Single and paired changes to a nanobody against a DUF2188 domain-containing protein

The target is a DUF2188 domain-containing protein from Caulobacter.

Target sequence: MFRYLVFPASDGWRVRLENDDRSLRFDTLQSAERRARWLSMRAAVQGAESEILLLDDAGATVGRWRGERYESLRPFIVVAA

Starting nanobody, with residues numbered sequentially along the chain: QVKLEESGGGLVQAGGSLRLSCAASGRTSSLDYGGWFRQTPGKERELVAAINLKNGRTHYADSVKGRFTISRDNAKSTVYLQMNSLKPEDTAVYYCAADGEDDDDLYWGPGTQVTVSS

Every structure and outcome described here was computed, and no experiment has yet checked any of them.

The first variant was Asp104→Tyr, in CDR3. In the parent sequence, the Asp104 side chain packed against the target's Leu24, on a strand, while its backbone hydrogen-bonded to the target's Arg35, on a helix. The change was expected to hurt, so Asp104 stayed. Tyr104 kept both of those contacts and added more, packing on the target's Arg22 and hydrogen-bonding to Asp20 and Arg22. Asp99 of the binder also gained a salt bridge with Arg35. The contacts therefore do not explain the loss; a bulky aromatic ring may simply sit poorly at this edge of the interface.

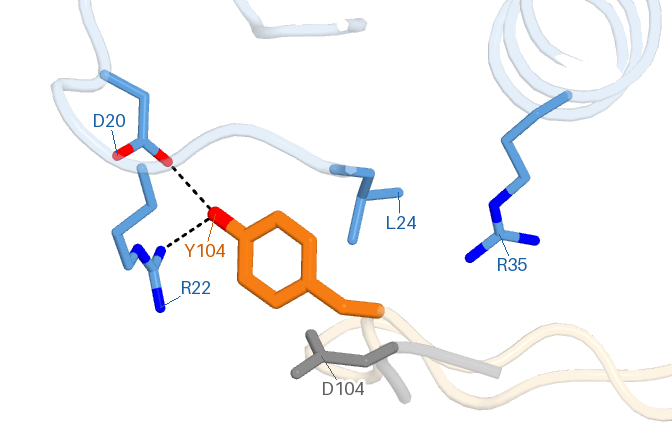
Asp104→Tyr, with the old side chain in gray, the new one in orange and target residues Asp20, Arg22, Leu24 and Arg35 in blue. In every panel, a dashed line is a polar contact in that particular model; some don't hold up in repeat predictions, and the text doesn't count them.

Next came Leu106→Ile, also in CDR3. Leu106 packed on the target's Arg35 and Trp38, two helix residues. The variant was expected to hurt, and Leu106 was kept. Ile106 still touched both residues, but its surroundings shifted. The binder's Tyr33 and Leu47 no longer packed on Trp38, and the Arg57 side chain lost its hydrogen bond to the backbone of the target's Gln46. Three contacts appeared in exchange: Ala97 on Trp38, an Asp99 salt bridge with Arg35, and a hydrogen bond from the Asp103 backbone to Arg35. Isoleucine is as greasy as leucine but branched differently, and that difference in shape may have disturbed the packing around Trp38.

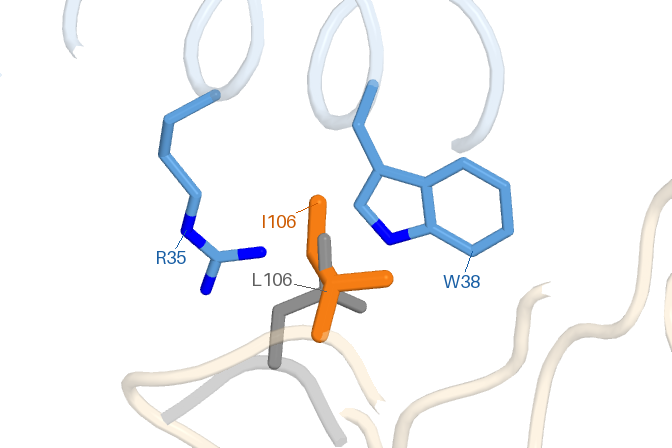
Leu106→Ile beside target residues Arg35 and Trp38.

The third variant paired His59→Asp/Asp103→Ser. His59, in CDR2, packed on the target's Met41 and Ala44, while Asp103, in CDR3, had no lasting contact with the target. Together the changes were expected to help, and both were carried into the parent sequence. Asp59 packed on the same two residues as the histidine had, and Ser103 remained free of the target. The one gain was nearby, where the Asn52 side chain now hydrogen-bonded to the backbone of the target's Val45. That bond may have contributed, but the model does not show which change mattered, or whether both did.

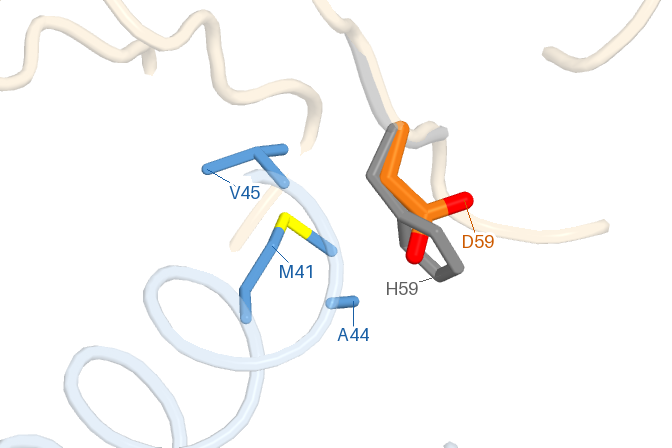
His59→Asp near target residues Met41, Ala44 and Val45.

Tyr33→Asp altered CDR1 at a crowded point. Tyr33 packed on four target residues, Trp38, Arg42, Val45 and Gln46, and hydrogen-bonded to Gln46. The change was expected to hurt badly, and Tyr33 was retained. The model could not place the variant on the target with any confidence, so no new contacts can be described. The likely reason is that a small, charged side chain cannot replace the broad aromatic surface that had covered Trp38 and Val45.

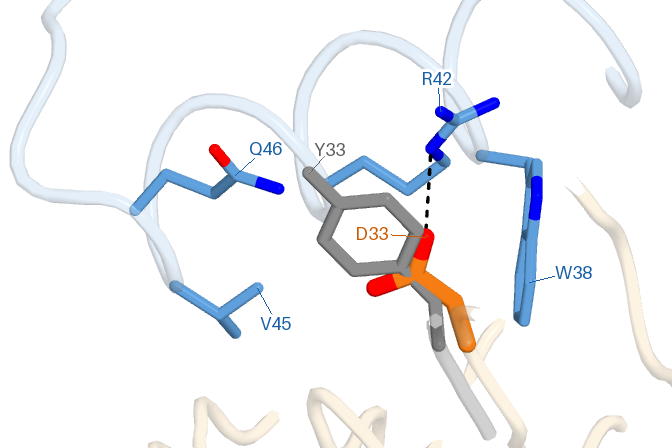
Tyr33→Asp, shown with target residues Trp38, Arg42, Val45 and Gln46.

The next variant combined Arg57→Gln/Glu101→Phe. Arg57, in CDR2, packed on the target's Val45. Glu101, in CDR3, formed a salt bridge with Arg42 and a hydrogen bond to Gln46. The pair was expected to hurt badly, and neither change was kept. Gln57 still packed on Val45, whereas Phe101 reached Arg42 only through a backbone hydrogen bond. Asn52 also lost its hydrogen bond to the backbone of Val45. Replacing an acid that faced an arginine with an uncharged ring is a plausible cause, although the two changes were not tested apart.

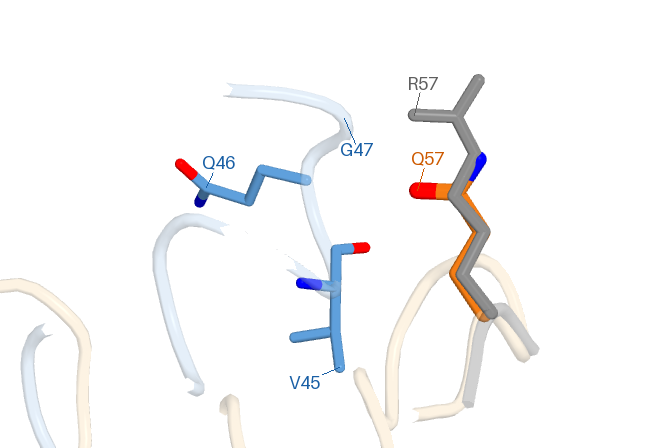
Arg57→Gln, with target residues Val45, Gln46 and Gly47.

Thr58→Ser was a small trim in CDR2, the loss of a single methyl group. Thr58 only grazed the target's Val45. This variant was expected to help, and Ser58 joined the parent sequence. Ser58 made the same glancing contact, and the Asn52 hydrogen bond to the backbone of Val45 disappeared. Nothing in the contacts accounts for the improvement.

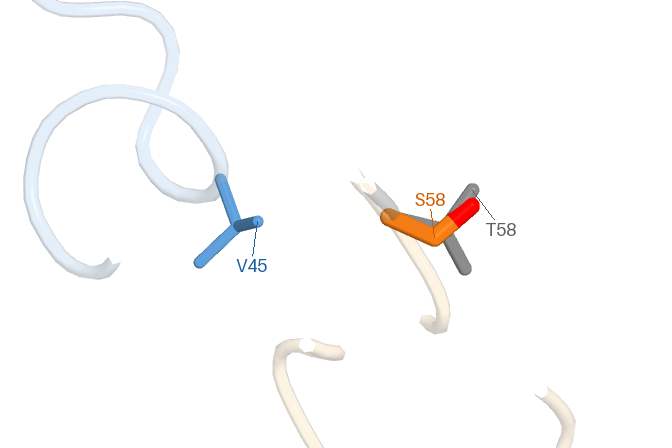
Thr58→Ser next to target residue Val45.

Attention returned to CDR1 with Tyr33→Trp. As before, Tyr33 packed on Trp38, Arg42, Val45 and Gln46 of the target and hydrogen-bonded to Gln46. The change was expected to help, and Trp33 was carried forward. It packed on the same four residues without the hydrogen bond. Some neighboring contacts went too: Asn52 and Arg57 no longer packed on Val45, nor Asp59 on Ala44. The larger aromatic surface of tryptophan probably more than made up for these losses.

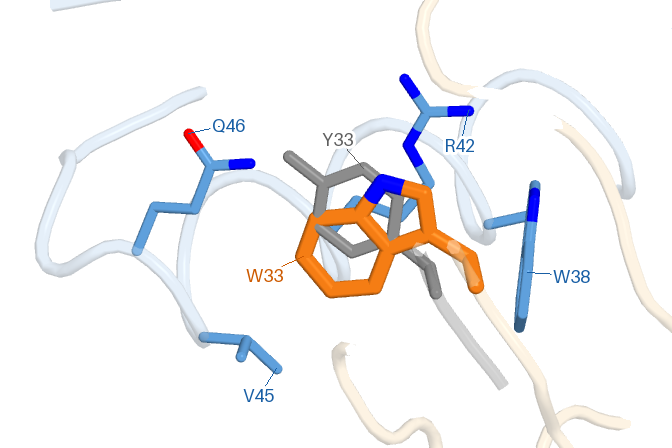
Tyr33→Trp against target residues Trp38, Arg42, Val45 and Gln46.

Trp33→Phe then tested a smaller ring at the same position, where Trp33 packed on those four target residues. The result was expected to be level with the parent sequence, and Trp33 was kept. Phe33 covered the same four residues. Asn52 and Arg57 packed on Val45 again, and the Asn52 side chain regained its hydrogen bond to the Val45 backbone, but Glu101 lost its salt bridge with Arg42. These gains and losses may have roughly cancelled, with a greasy aromatic ring at position 33 preserving the core contact.

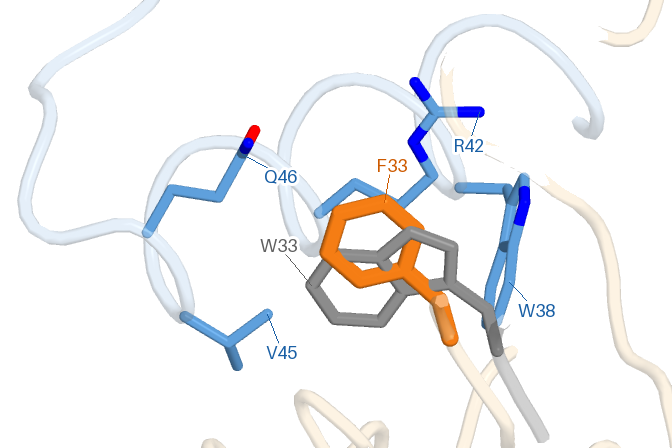
Trp33→Phe with target residues Trp38, Arg42, Val45 and Gln46.

The variant Asn55→Asp/Asp104→Glu paired a CDR2 change with one in CDR3. Asn55 had no steady contact with the target, and Asp104 packed on Leu24 while its backbone hydrogen-bonded to Arg35. Predicted binding was essentially unchanged, and the parent sequence stood. Asp55 still had no steady partner, and Glu104 kept both of the old contacts. Glutamate carries the same charge as aspartate on a slightly longer side chain, which fits the neutral result.

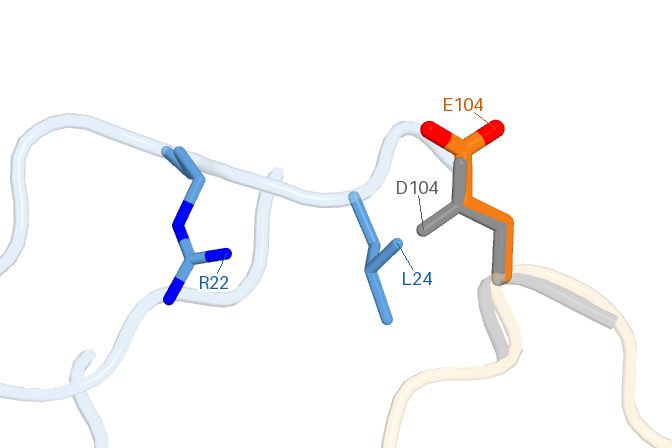
Asp104→Glu near target residues Arg22 and Leu24.

Trp33→Tyr/Leu106→Glu changed two residues that both touched the target's Trp38. Trp33 packed on Trp38, Arg42, Val45 and Gln46, and Leu106 on Arg35 and Trp38. The pair was expected to hurt badly, and neither change was adopted. Tyr33 kept its packing and regained the hydrogen bond to Gln46, while Arg57 packed on Val45 and Gln46 and Asn52 on Val45. Glu106 formed salt bridges with the target's Arg34 and Arg35 but no longer packed on Trp38. The binder's Arg45 lost its packing on Arg34, and the Asp104 backbone lost its hydrogen bond to Arg35. Tyrosine had already ranked below tryptophan at position 33, but by a smaller margin, so much of the damage probably came from putting a charged group where leucine had met Trp38.

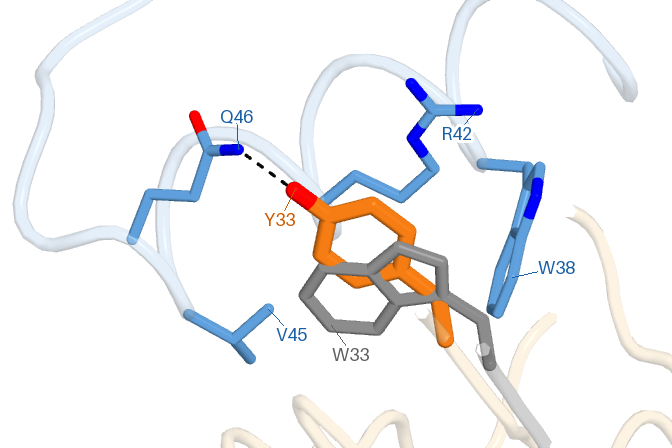
Trp33→Tyr with target residues Trp38, Arg42, Val45 and Gln46.

Gly35→Ala/Asn52→Gln made two modest enlargements. Gly35, in CDR1, just brushed Trp38, and Asn52, in CDR2, lightly touched Val45 and Gln46. Together they were expected to hurt badly, and both original residues stayed. Ala35 now packed on Trp38, and Gln52 touched the target as lightly as asparagine had. Elsewhere, Glu101 lost both its backbone hydrogen bond and its salt bridge to Arg42, and the Asp104 backbone let go of Arg35, while Asp99 gained a salt bridge with Arg35. Added bulk may have shifted CDR3, but this pair cannot show which change was responsible.

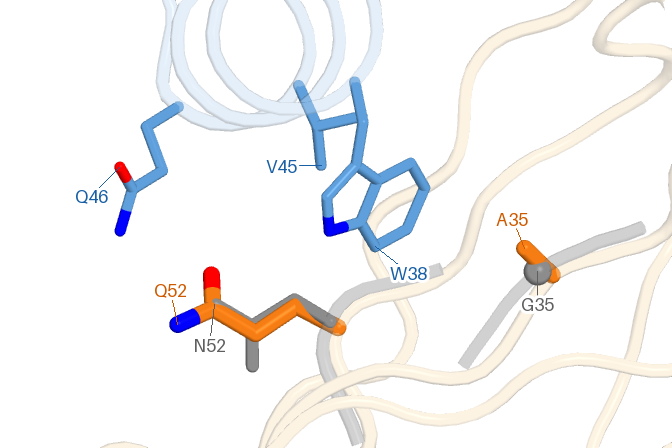
Gly35→Ala and Asn52→Gln near target residues Trp38, Val45 and Gln46.

Asp99→Leu/Leu106→Tyr altered two CDR3 positions. Asp99 packed on and hydrogen-bonded to Trp38, and formed a salt bridge with Arg42; Leu106 packed on Arg35 and Trp38. The variant was expected to hurt badly, and the parent sequence was unchanged. The model gave no trustworthy placement on the target, leaving no new contacts to compare. Leucine cannot replace the charge that aspartate offered Arg42, which may be part of the reason, though the tyrosine may have contributed as well.

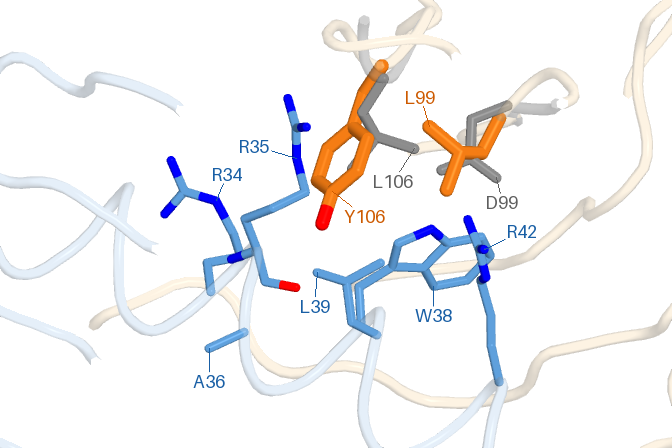
Asp99→Leu and Leu106→Tyr, with the variant laid onto the earlier design's pose, near target residues Arg34, Arg35, Ala36, Trp38, Leu39 and Arg42.

Gly35→Ile put a much larger side chain at the CDR1 position where Gly35 had only skimmed Trp38. The change was expected to hurt badly, and Gly35 was retained. Ile35 did pack on Trp38, but Phe37 lost its own packing there, Ala50 came away from Met41, and the Glu101 backbone lost its hydrogen bond to Arg42. The added bulk probably displaced neighbors that had been making better use of the space.

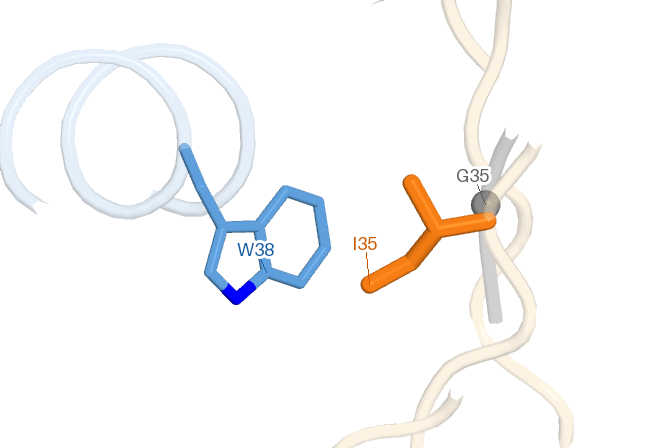
Gly35→Ile beside target residue Trp38.

Asp104→Lys reversed the charge at a position that packed on Leu24 and hydrogen-bonded through its backbone to Arg35. The predicted outcome was a tie, and Asp104 was kept. Lys104 maintained both contacts. The charge of this side chain therefore seems to matter little, perhaps because its steady contacts are packing and a backbone bond.

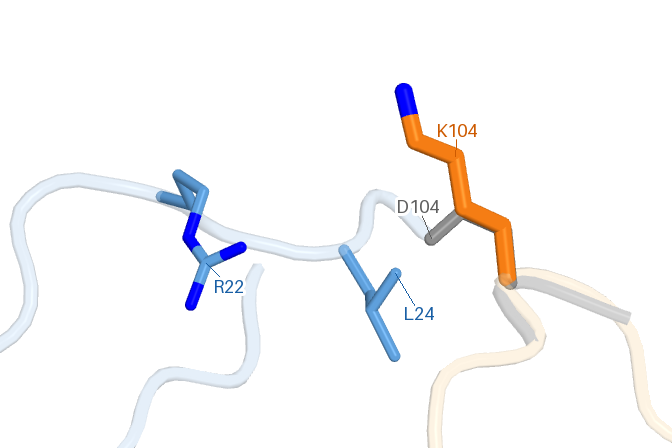
Asp104→Lys with target residues Arg22 and Leu24.

Ala50→Trp replaced a small CDR2 residue that packed on the target's Trp38 and Met41. It was expected to hurt badly, and Ala50 remained. The model found no reliable placement for the variant on the target. A tryptophan is probably too large for the space that alanine filled against the helix.

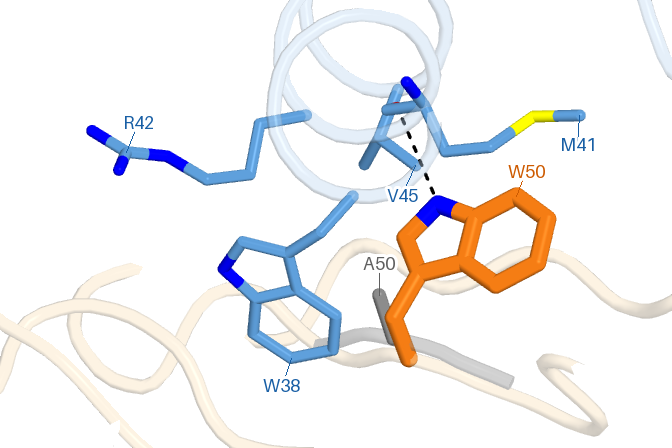
Ala50→Trp near target residues Trp38, Met41, Arg42 and Val45.

Leu106→Tyr tested by itself a change seen earlier beside Asp99→Leu. Leu106 packed on Arg35 and Trp38. The variant was expected to hurt, though less severely than that pair, and Leu106 stayed. Tyr106 packed on Arg35 but not on Trp38. Asp99 gained a salt bridge with Arg35, while the Asp104 backbone lost its hydrogen bond to the same residue. The larger, more polar side chain probably fit less well against Trp38.

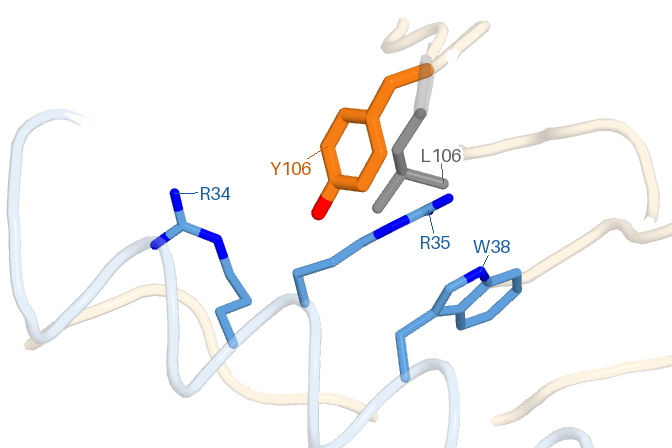
Leu106→Tyr with target residues Arg34, Arg35 and Trp38.

The best design of the run carried Tyr33→Trp, Thr58→Ser, His59→Asp and Asp103→Ser, and its predicted binding was far better than that of the starting nanobody: QVKLEESGGGLVQAGGSLRLSCAASGRTSSLDWGGWFRQTPGKERELVAAINLKNGRSDYADSVKGRFTISRDNAKSTVYLQMNSLKPEDTAVYYCAADGEDSDDLYWGPGTQVTVSS

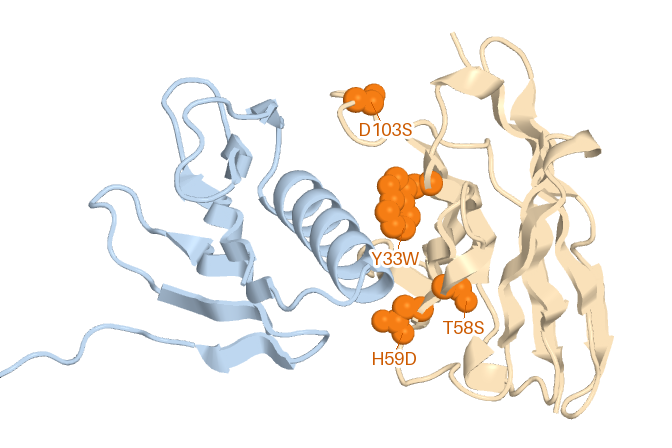
The whole final complex, with the target in pale blue, the binder in pale orange and the side chains that differ from the start as orange spheres.

What this target wants, according to the predictions, is a greasy, closely fitted surface around the helix residue Trp38, with acids placed to meet Arg42. Position 33 favors a large aromatic side chain: tryptophan ranked above tyrosine and level with phenylalanine, while aspartate was strongly disfavored. Position 106 favors leucine, since isoleucine and tyrosine both ranked lower, and glutamate did much worse in a pair. Positions 35 and 50 favor staying small. Isoleucine at 35 and tryptophan at 50 were each predicted to be very damaging, and alanine at 35 fared badly alongside Asn52→Gln.

Acids at 99 and 101 appear worth keeping for their salt bridges to Arg42, but each was replaced only in combination with another change, so that advice is less certain. Position 104 is more forgiving: lysine ranked level with aspartate, as did glutamate in a pair, and only tyrosine ranked lower. Serine at 58 was favored over threonine for reasons the contacts do not reveal, and the benefit of Asp59 and Ser103 belongs to the pair until they are tested separately. Above all, the predictions favor avoiding charge against Trp38 and extra bulk where the binder already fits closely. A new contact alone is a poor guide, since several variants gained contacts and still ranked lower.